Target, dynactin subunit 5 from Fistulifera solaris: MTENDETNDETNDYIVTTTSHCYISRRATLANAAQMELKGRSVIQEGVQLHATRIGRFTHIQSHTTIQAPTAGETLIPVTIGSHTWMGGHVQSHAAAIGSCCHIGDHVRLGERVILKDAVIIAPHVHIPADTVIPPFTYVSANGNWKELPPAILVELQEQCQNYYYHEFRAHKESI

Starting design, a nanobody of 112 residues: EVQLVESGGGLVQAGGSLRLSCVASGITLGNFPAAWYRQPPGNERDWVATILGKFTFYADSVKGRFTVSRDNAKNTLYLQMNSLEPEDTATYYCWDARHSIWGQGTLVTVSS

Co-folded model of the target and the binder:
């Protein structure tokens, strides 16, 4: 069963996958379907463009974000994004991998082959240069400084993605 | 009807203080990420501060002078601005990333 075969009577603007319970905006573009995977309970908003992307659970991608998988010679290598990751709107990503429990601010640009480890927070409008590896539990501020995050942040990052799915996105559709 | 309404802007002398408020309606702010941005005259919007749960993050230009906070019972986001400088002159906007919406903005003018 492909995501394109599902009815969306309750949302009108979204396709709902039957097995994984993801919501994919009808105005999003998913290219290279053979290289696509969504593990579950993820929301893909309007104007998002995904190219050969594999996404974990409870990962939400906001409007007009583009994720372009890197190539190795002529081969397209799927980009991986972990679980419980928030991708802001208008992000442009050429990253090779994005970990779990990340929060990527609006208008962030991720250069070619960037790797974000788990629990990385990137302030809005930040540009991460090509080939940068950001270690786990790192906050990248608007001026590009890196600061260590306390381990307690992990629970907040996980809860926000779960609460968004169950208590904001789905709750809004039920009340309307 | 989802709305964010900023208030508390005005004219203030350099070195002064203001507190901005952003009241949300039609949504519950909760512990979801919320942010303040500002748009100086003739420039693009710049990030100011973000609150994520109990953690706060600031642009370097305002760190130590501005404090972001949230009152969930009043569904309100605050920005306390101290030691204001003429460079802080801008329209200030609150942003709710969860719903991708902006408020209408409140103008802050800092005179020398």
């Amino acid at each position: 069963m492909t995501e394109n075969d599902e009815t969306n009577d309750e949302t009108n603007d979204y396709i709902v996958t039957t097995t994984s319970h993801c919501y994919i905006s009808r105005r999003a573009t998913l290219a290279n379907a053979a290289q696509m995977e969504l593990k579950g309970r993820s929301v893909i908003q309007e104007g998002v463009q995904l190219h050969a992307t594999r996404i974990g659970r409870f990962t939400h991608i906001q409007s007009h974000t583009t994720i372009q998988a890197p190539t190795a010679g002529e081969t397209l290598i799927p980009v991986t994004i972990g679980s419980h990751t928030w991708m802001g709107g208008h992000v442009q990503s050429h990253a090779a991998a994005i970990g779990s429990c990340c929060h990527i601010g609006d208008h962030v640009r991720l250069g070619e082959r960037v790797i974000l480890k788990d629990a990385v927070i990137i302030a809005p409008h930040v540009h991460i240069p090509a080939d940068t590896v950001i270690p786990p539990f790192t906050y990248v501020s608007a001026n590009g400084n890196w600061k260590e995050l306390p381990p307690a942040i992990l629970v907040e990052l996980q809860e926000q993605c779960q609460n968004y799915y169950y208590h904001e996105f789905r709750a809004h559709k039920e009340s309307i | 009807e989802v709305q964010l309404v900023e208030s508390g802007g005005g004219l203030v002398q350099a070195g002064g203080s203001l507190r901005l408020s952003c009241v949300a309606s039609g949504i519950t702010l909760g512990n979801f990420p919320a942010a303040w941005y500002r748009q100086p005259p003739g420039n693009e919007r710049d990030w100011v501060a973000t609150i994520l749960g109990k953690f706060t993050f600031y642009a370097d230009s305002v760190k130590g002078r501005f404090t972001v906070s949230r009152d969930n019972a009043k569904n309100t986001l605050y920005l306390q601005m101290n030691s204001l400088e003429p460079e802080d002159t801008a329209t200030y906007y609150c942003w709710d990333a969860r719903h991708s919406i902006w408020g209408q903005g409140t103008l802050v003018t800092v005179s020398s």

The target site combines a helical stretch from Ala152 to Glu168, strands bearing His103, Ile121 and Tyr139, and nearby loops. At the start, the binder's CDR1 lies against His103 and the helix, CDR2 reaches from the helix to Ile121 and Tyr139, and Arg98 in CDR3 forms a salt bridge with target Glu168. Numbering is sequential along each chain and follows no antibody scheme. All structures and effects on binding described here come from computation, not measurement.

The first variant, Pro33→Ser in CDR1, is predicted to bind about as tightly as the start. Proline rests against target His103 and Gln160, whereas serine hydrogen bonds to His103. The polar contact may simply offset the lost packing, and the starting design is retained.

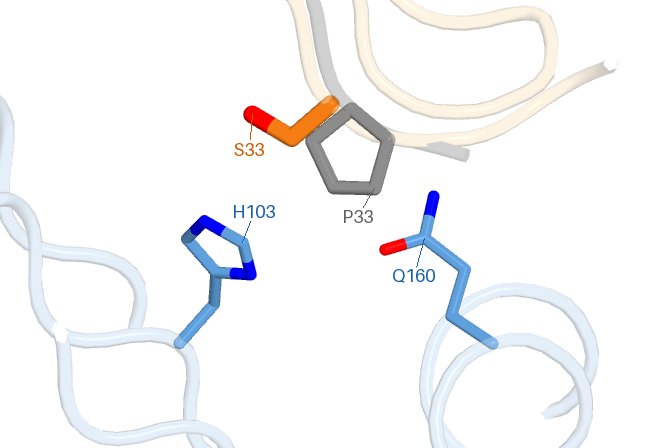
Pro33→Ser beside target His103 and Gln160, with the old side chain in gray, the new one in orange and target residues in blue. These views use one predicted model apiece and draw its polar contacts as dashes; the discussion ignores those that don't recur across predictions.

With Leu52→Tyr in CDR2, the binder is predicted to bind more weakly. Leucine touches target Gln160, but the variant cannot be placed reliably on the target. The larger ring may not fit beside the helix, and the mutation is dropped.

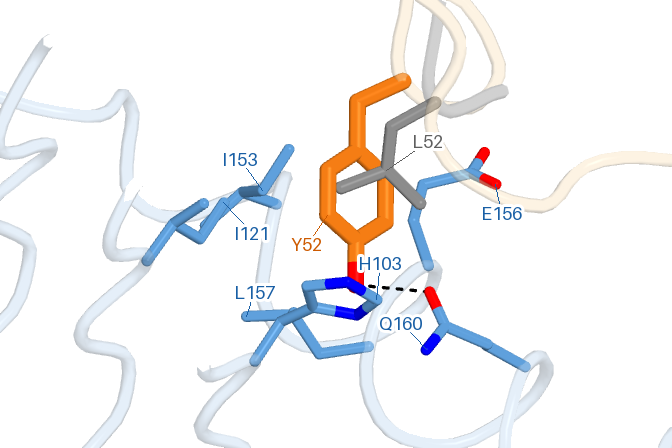
Leu52→Tyr with target residues including Ile153, Glu156, Leu157 and Gln160.

Pro33→Leu and Gly53→Lys together are predicted to bind much more tightly. The binder shifts, and Leu33 contacts target His103 and Ile121 while its backbone hydrogen bonds to Gln160. Gly53 only grazed the helix, whereas lysine forms salt bridges with target Glu156 and Glu159. Binder Trp47 also gains a hydrogen bond to target Tyr139. Added nonpolar packing and complementary charge are both plausible causes, and neither mutation can be credited alone. Both are carried forward as the best design so far.

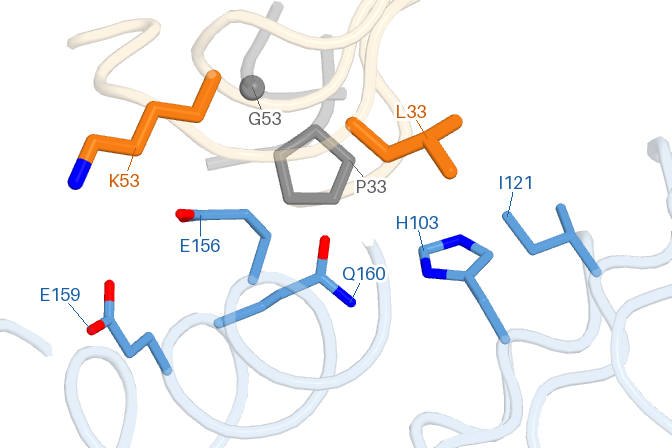
Pro33→Leu and Gly53→Lys with target His103, Ile121, Glu156, Glu159 and Gln160.

A variant adding Phe32→Asp and Lys53→Phe is predicted to bind far more weakly. The binder adopts a different pose. Asp32 hydrogen bonds to target Tyr139 in place of the ring's contacts with Trp86, His103 and Gln160, and Phe53 lies by target Ile121 and Pro124, away from the glutamates. Losing either the aromatic packing or the salt bridges could account for this, and the pair is discarded.

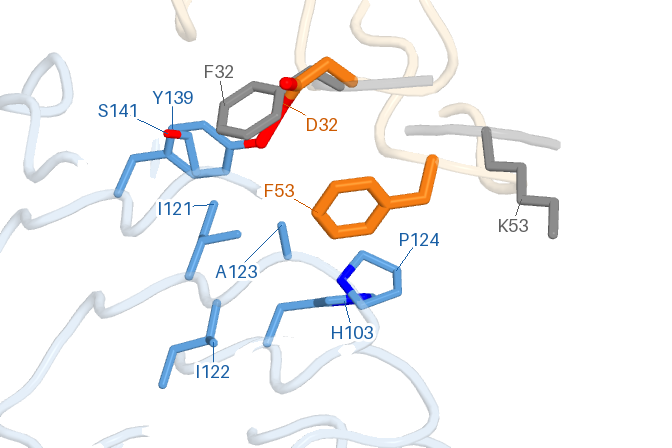
Lys53→Phe and Phe32→Asp near target His103, Ile121, Pro124 and Tyr139, with the old binder laid onto the new pose.

Combining Leu33→Phe with Lys53→Gly also gives a design predicted to bind much more weakly than the best so far. Phe33 still meets target His103 and Ile121, but the backbone hydrogen bond to Gln160 disappears, and glycine cannot form the salt bridges. The binder shifts, and its Trp47 loses the bond to target Tyr139. The cost may lie in the extra bulk, the missing charge or both, so Leu33 and Lys53 stay.

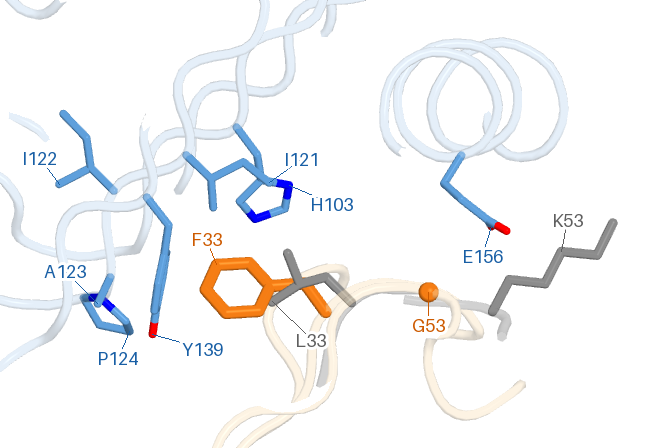
Leu33→Phe and Lys53→Gly with target residues including His103, Ile121, Tyr139 and Glu156.

The variant with Phe32→Gln and Lys53→Arg is predicted to bind far more weakly and is set aside. It yields no dependable bound structure. Arginine preserves the charge facing the target's glutamates, so charge at position 53 appears insufficient by itself. Its different shape, or the loss of the Phe32 ring beside target Trp86 and His103, could be responsible.

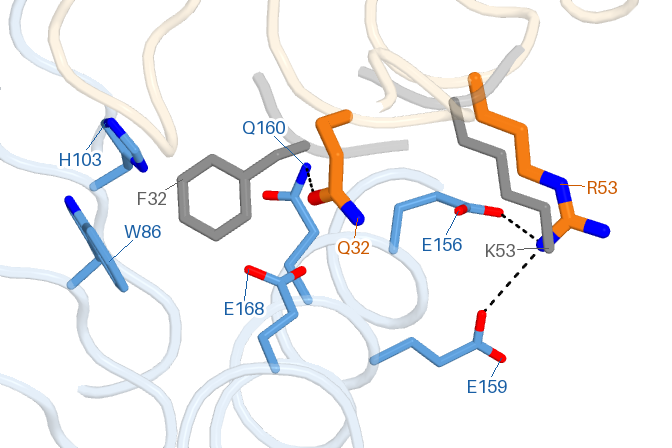
Lys53→Arg and Phe32→Gln with target Trp86, His103, Glu156, Glu159, Gln160 and Glu168.

When Phe55→Lys and Phe57→Val are made in CDR2, the binder is predicted to bind much more weakly. The original rings cover a largely nonpolar target patch formed by Leu149, Pro150, Ala152 and Ile153. A charged side chain and a smaller one probably cover it less well, although the variant's placement is too uncertain to show this. Neither is kept.

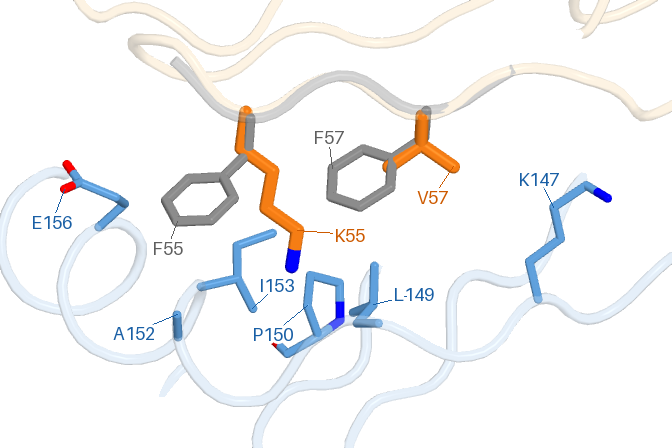
Phe55→Lys and Phe57→Val near target Leu149, Pro150, Ala152 and Ile153, with the variant laid onto the earlier design's pose.

Leu52→His with Tyr58→Trp is likewise predicted to bind far more weakly. In the best design so far, Leu52 nestles against target Ile153, Glu156 and Leu157, while Tyr58 only brushes Lys147. The variant has no well-defined pose and is dropped. A polar ring may suit the leucine's niche poorly, but the tryptophan's part is unresolved.

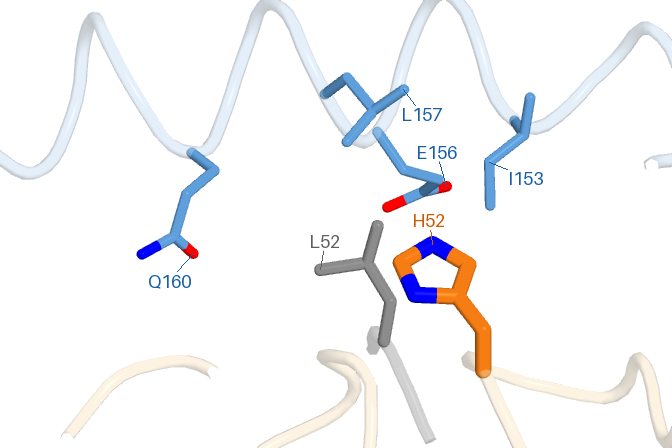
Leu52→His with target Ile153, Glu156, Leu157 and Gln160.

The CDR3 variant Ser100→Val is predicted to bind more weakly. Serine hydrogen bonds to target Asp106, whereas valine merely touches it, and binder Phe32 loses contact with target His103. A carboxylate is probably better served by a hydroxyl than by methyl groups, and serine stays.

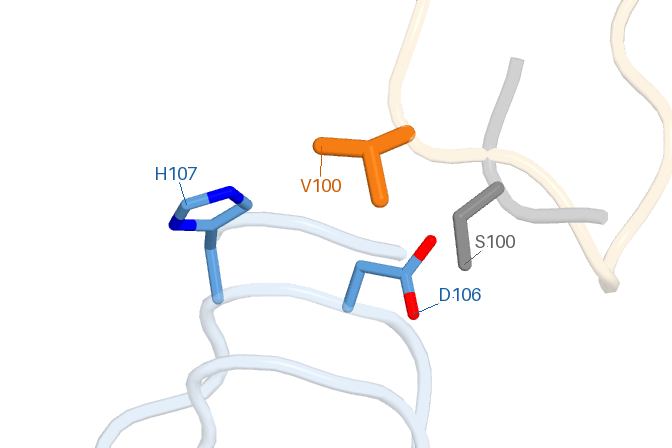
Ser100→Val with target Asp106 and His107.

With Leu33→Glu alone, the design is predicted to bind much more weakly. The binder shifts, and glutamate makes only glancing contacts, losing leucine's packing with target His103 and Ile121 and the backbone bond to Gln160. Since uncharged serine was tolerated here in the starting design, the negative charge may be the particular problem in this partly nonpolar spot. Leucine is retained.

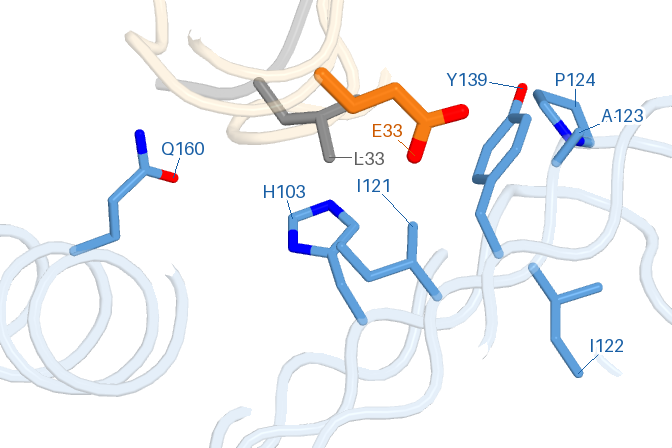
Leu33→Glu with target residues including His103, Ile121, Tyr139 and Gln160.

Leu52→Trp and Arg98→Trp produce a variant predicted to bind far more weakly, with no trustworthy placement. The first puts a bulky ring where leucine fits against the target helix, and the second removes the charge that pairs with target Glu168. Either could explain the decline, and both are discarded.

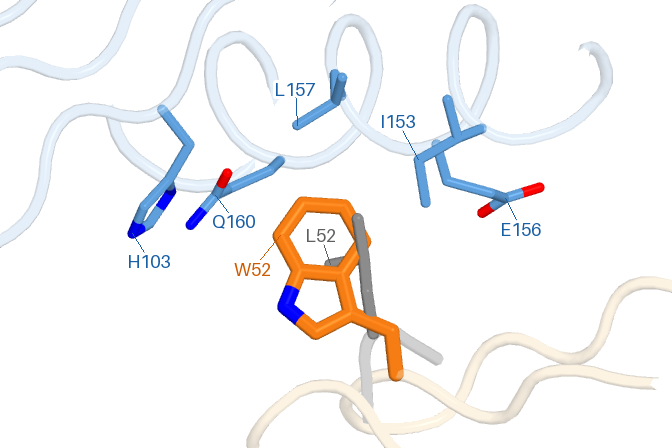
Leu52→Trp with target His103, Ile153, Glu156, Leu157 and Gln160.

Phe32→Tyr is predicted to bind about as tightly as the best design so far. The ring gives up target Trp86 and His103, stays against Gln160 and gains a hydrogen bond to Glu168. Binder Arg98 now hydrogen bonds to target Gln160, while binder Leu33 no longer does. These exchanges appear to balance, and phenylalanine remains.

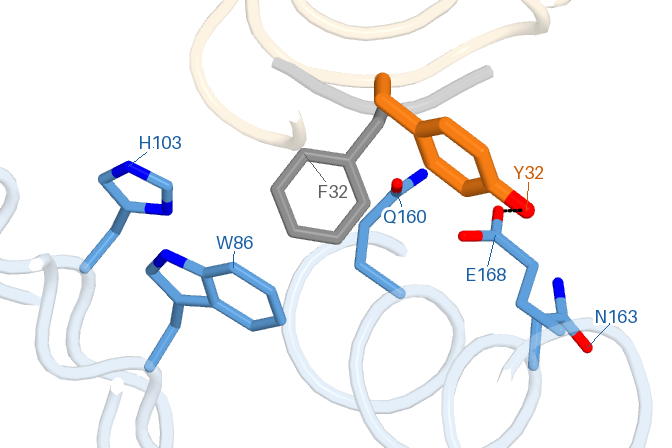
Phe32→Tyr with target Trp86, His103, Gln160, Asn163 and Glu168.

The pair Leu52→Ile and Tyr58→Met is predicted to bind much more weakly and is not kept. Ile52 retains target Ile153 and reaches Ile121 but leaves Glu156 and Leu157, while Met58, like tyrosine, skims Lys147. The binder shifts, and its Leu33 loses target His103 and Gln160. Even altered branching at position 52 may disturb the fit, though a contribution from position 58 cannot be excluded.

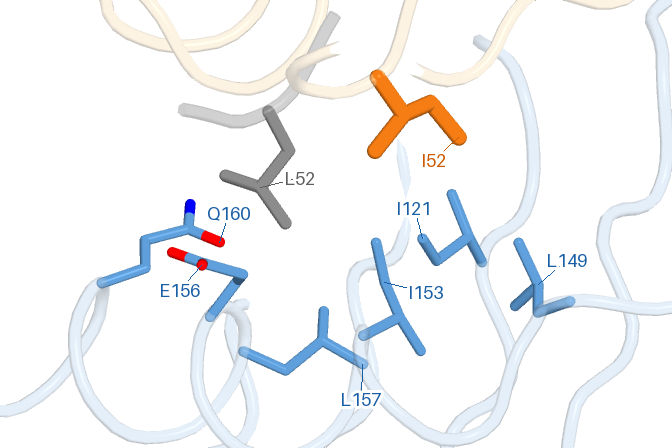
Leu52→Ile with target Ile121, Leu149, Ile153, Glu156, Leu157 and Gln160.

With Phe57→Ile, the binder is predicted to bind more tightly. Isoleucine keeps contact with target Leu149 and trades Pro150 and Ile153 for Tyr139. The backbones of binder Lys53 and Lys54 gain hydrogen bonds to target Glu156, although Lys53 loses its salt bridge to that residue. The smaller hydrophobic side chain may let CDR2 settle against the helix while still reaching the target surface. This variant becomes the best design so far.

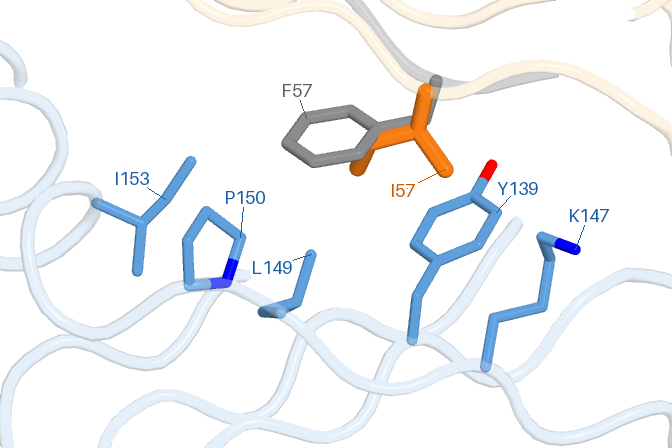
Phe57→Ile with target Tyr139, Lys147, Leu149, Pro150 and Ile153.

On that background, Ile57→Ala with Tyr58→Phe is predicted to bind far more weakly. Alanine has no consistent hold on the target, and position 58 still only grazes Lys147. Binder Leu52 loses target Ile153, and binder Phe55 loses Ala152 and Glu156. Alanine is probably too short to support this part of the interface, though its effect is not isolated. Both mutations are dropped.

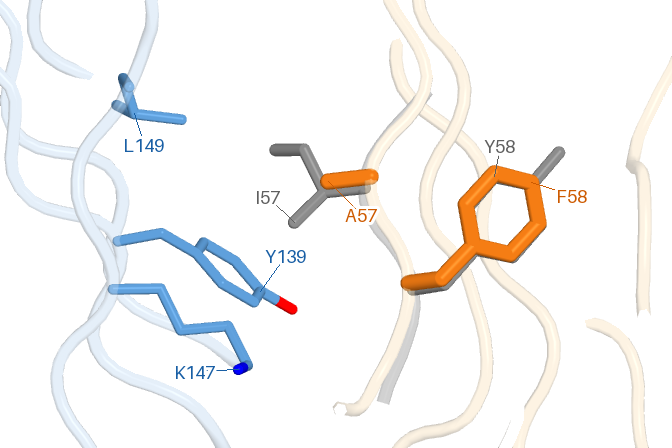
Ile57→Ala and Tyr58→Phe with target Tyr139, Lys147 and Leu149.

The best design overall carries Pro33→Leu, Gly53→Lys and Phe57→Ile. It is predicted to bind much more tightly than the start, with a confidently modelled interface.

Final design: EVQLVESGGGLVQAGGSLRLSCVASGITLGNFLAAWYRQPPGNERDWVATILKKFTIYADSVKGRFTVSRDNAKNTLYLQMNSLEPEDTATYYCWDARHSIWGQGTLVTVSS

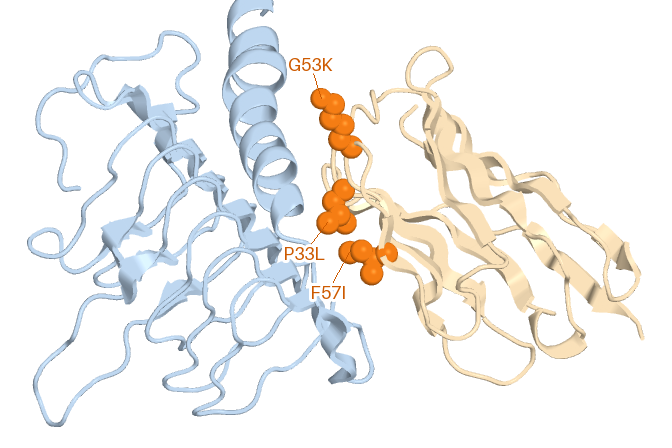
The final complex, with the target in pale blue, the binder in pale orange and side chains that differ from the start as orange spheres.

Against this target, the predictions favor closely fitted hydrophobic side chains flanked by complementary polar groups. In CDR1, that means an aromatic residue, Phe or Tyr, at position 32 and leucine at 33 against target His103 and Ile121. In CDR2, it means Leu52 and Phe55 along the helix around target Ile153, and the mid-sized Ile57 against target Tyr139 and Leu149. Binder Lys53 and Arg98 meet the helix's Glu159 and Glu168, and binder Ser100 and Trp47 hydrogen bond to target Asp106 and Tyr139.

The predictions disfavor a negative charge at position 33, tyrosine at 52 and valine at 100. With less certainty, because the mutations came in pairs, they also argue against other replacements of Leu52 or Lys53, removing the ring at 32 or 55, losing the charge at 98, shrinking 57 below isoleucine, and altering Tyr58.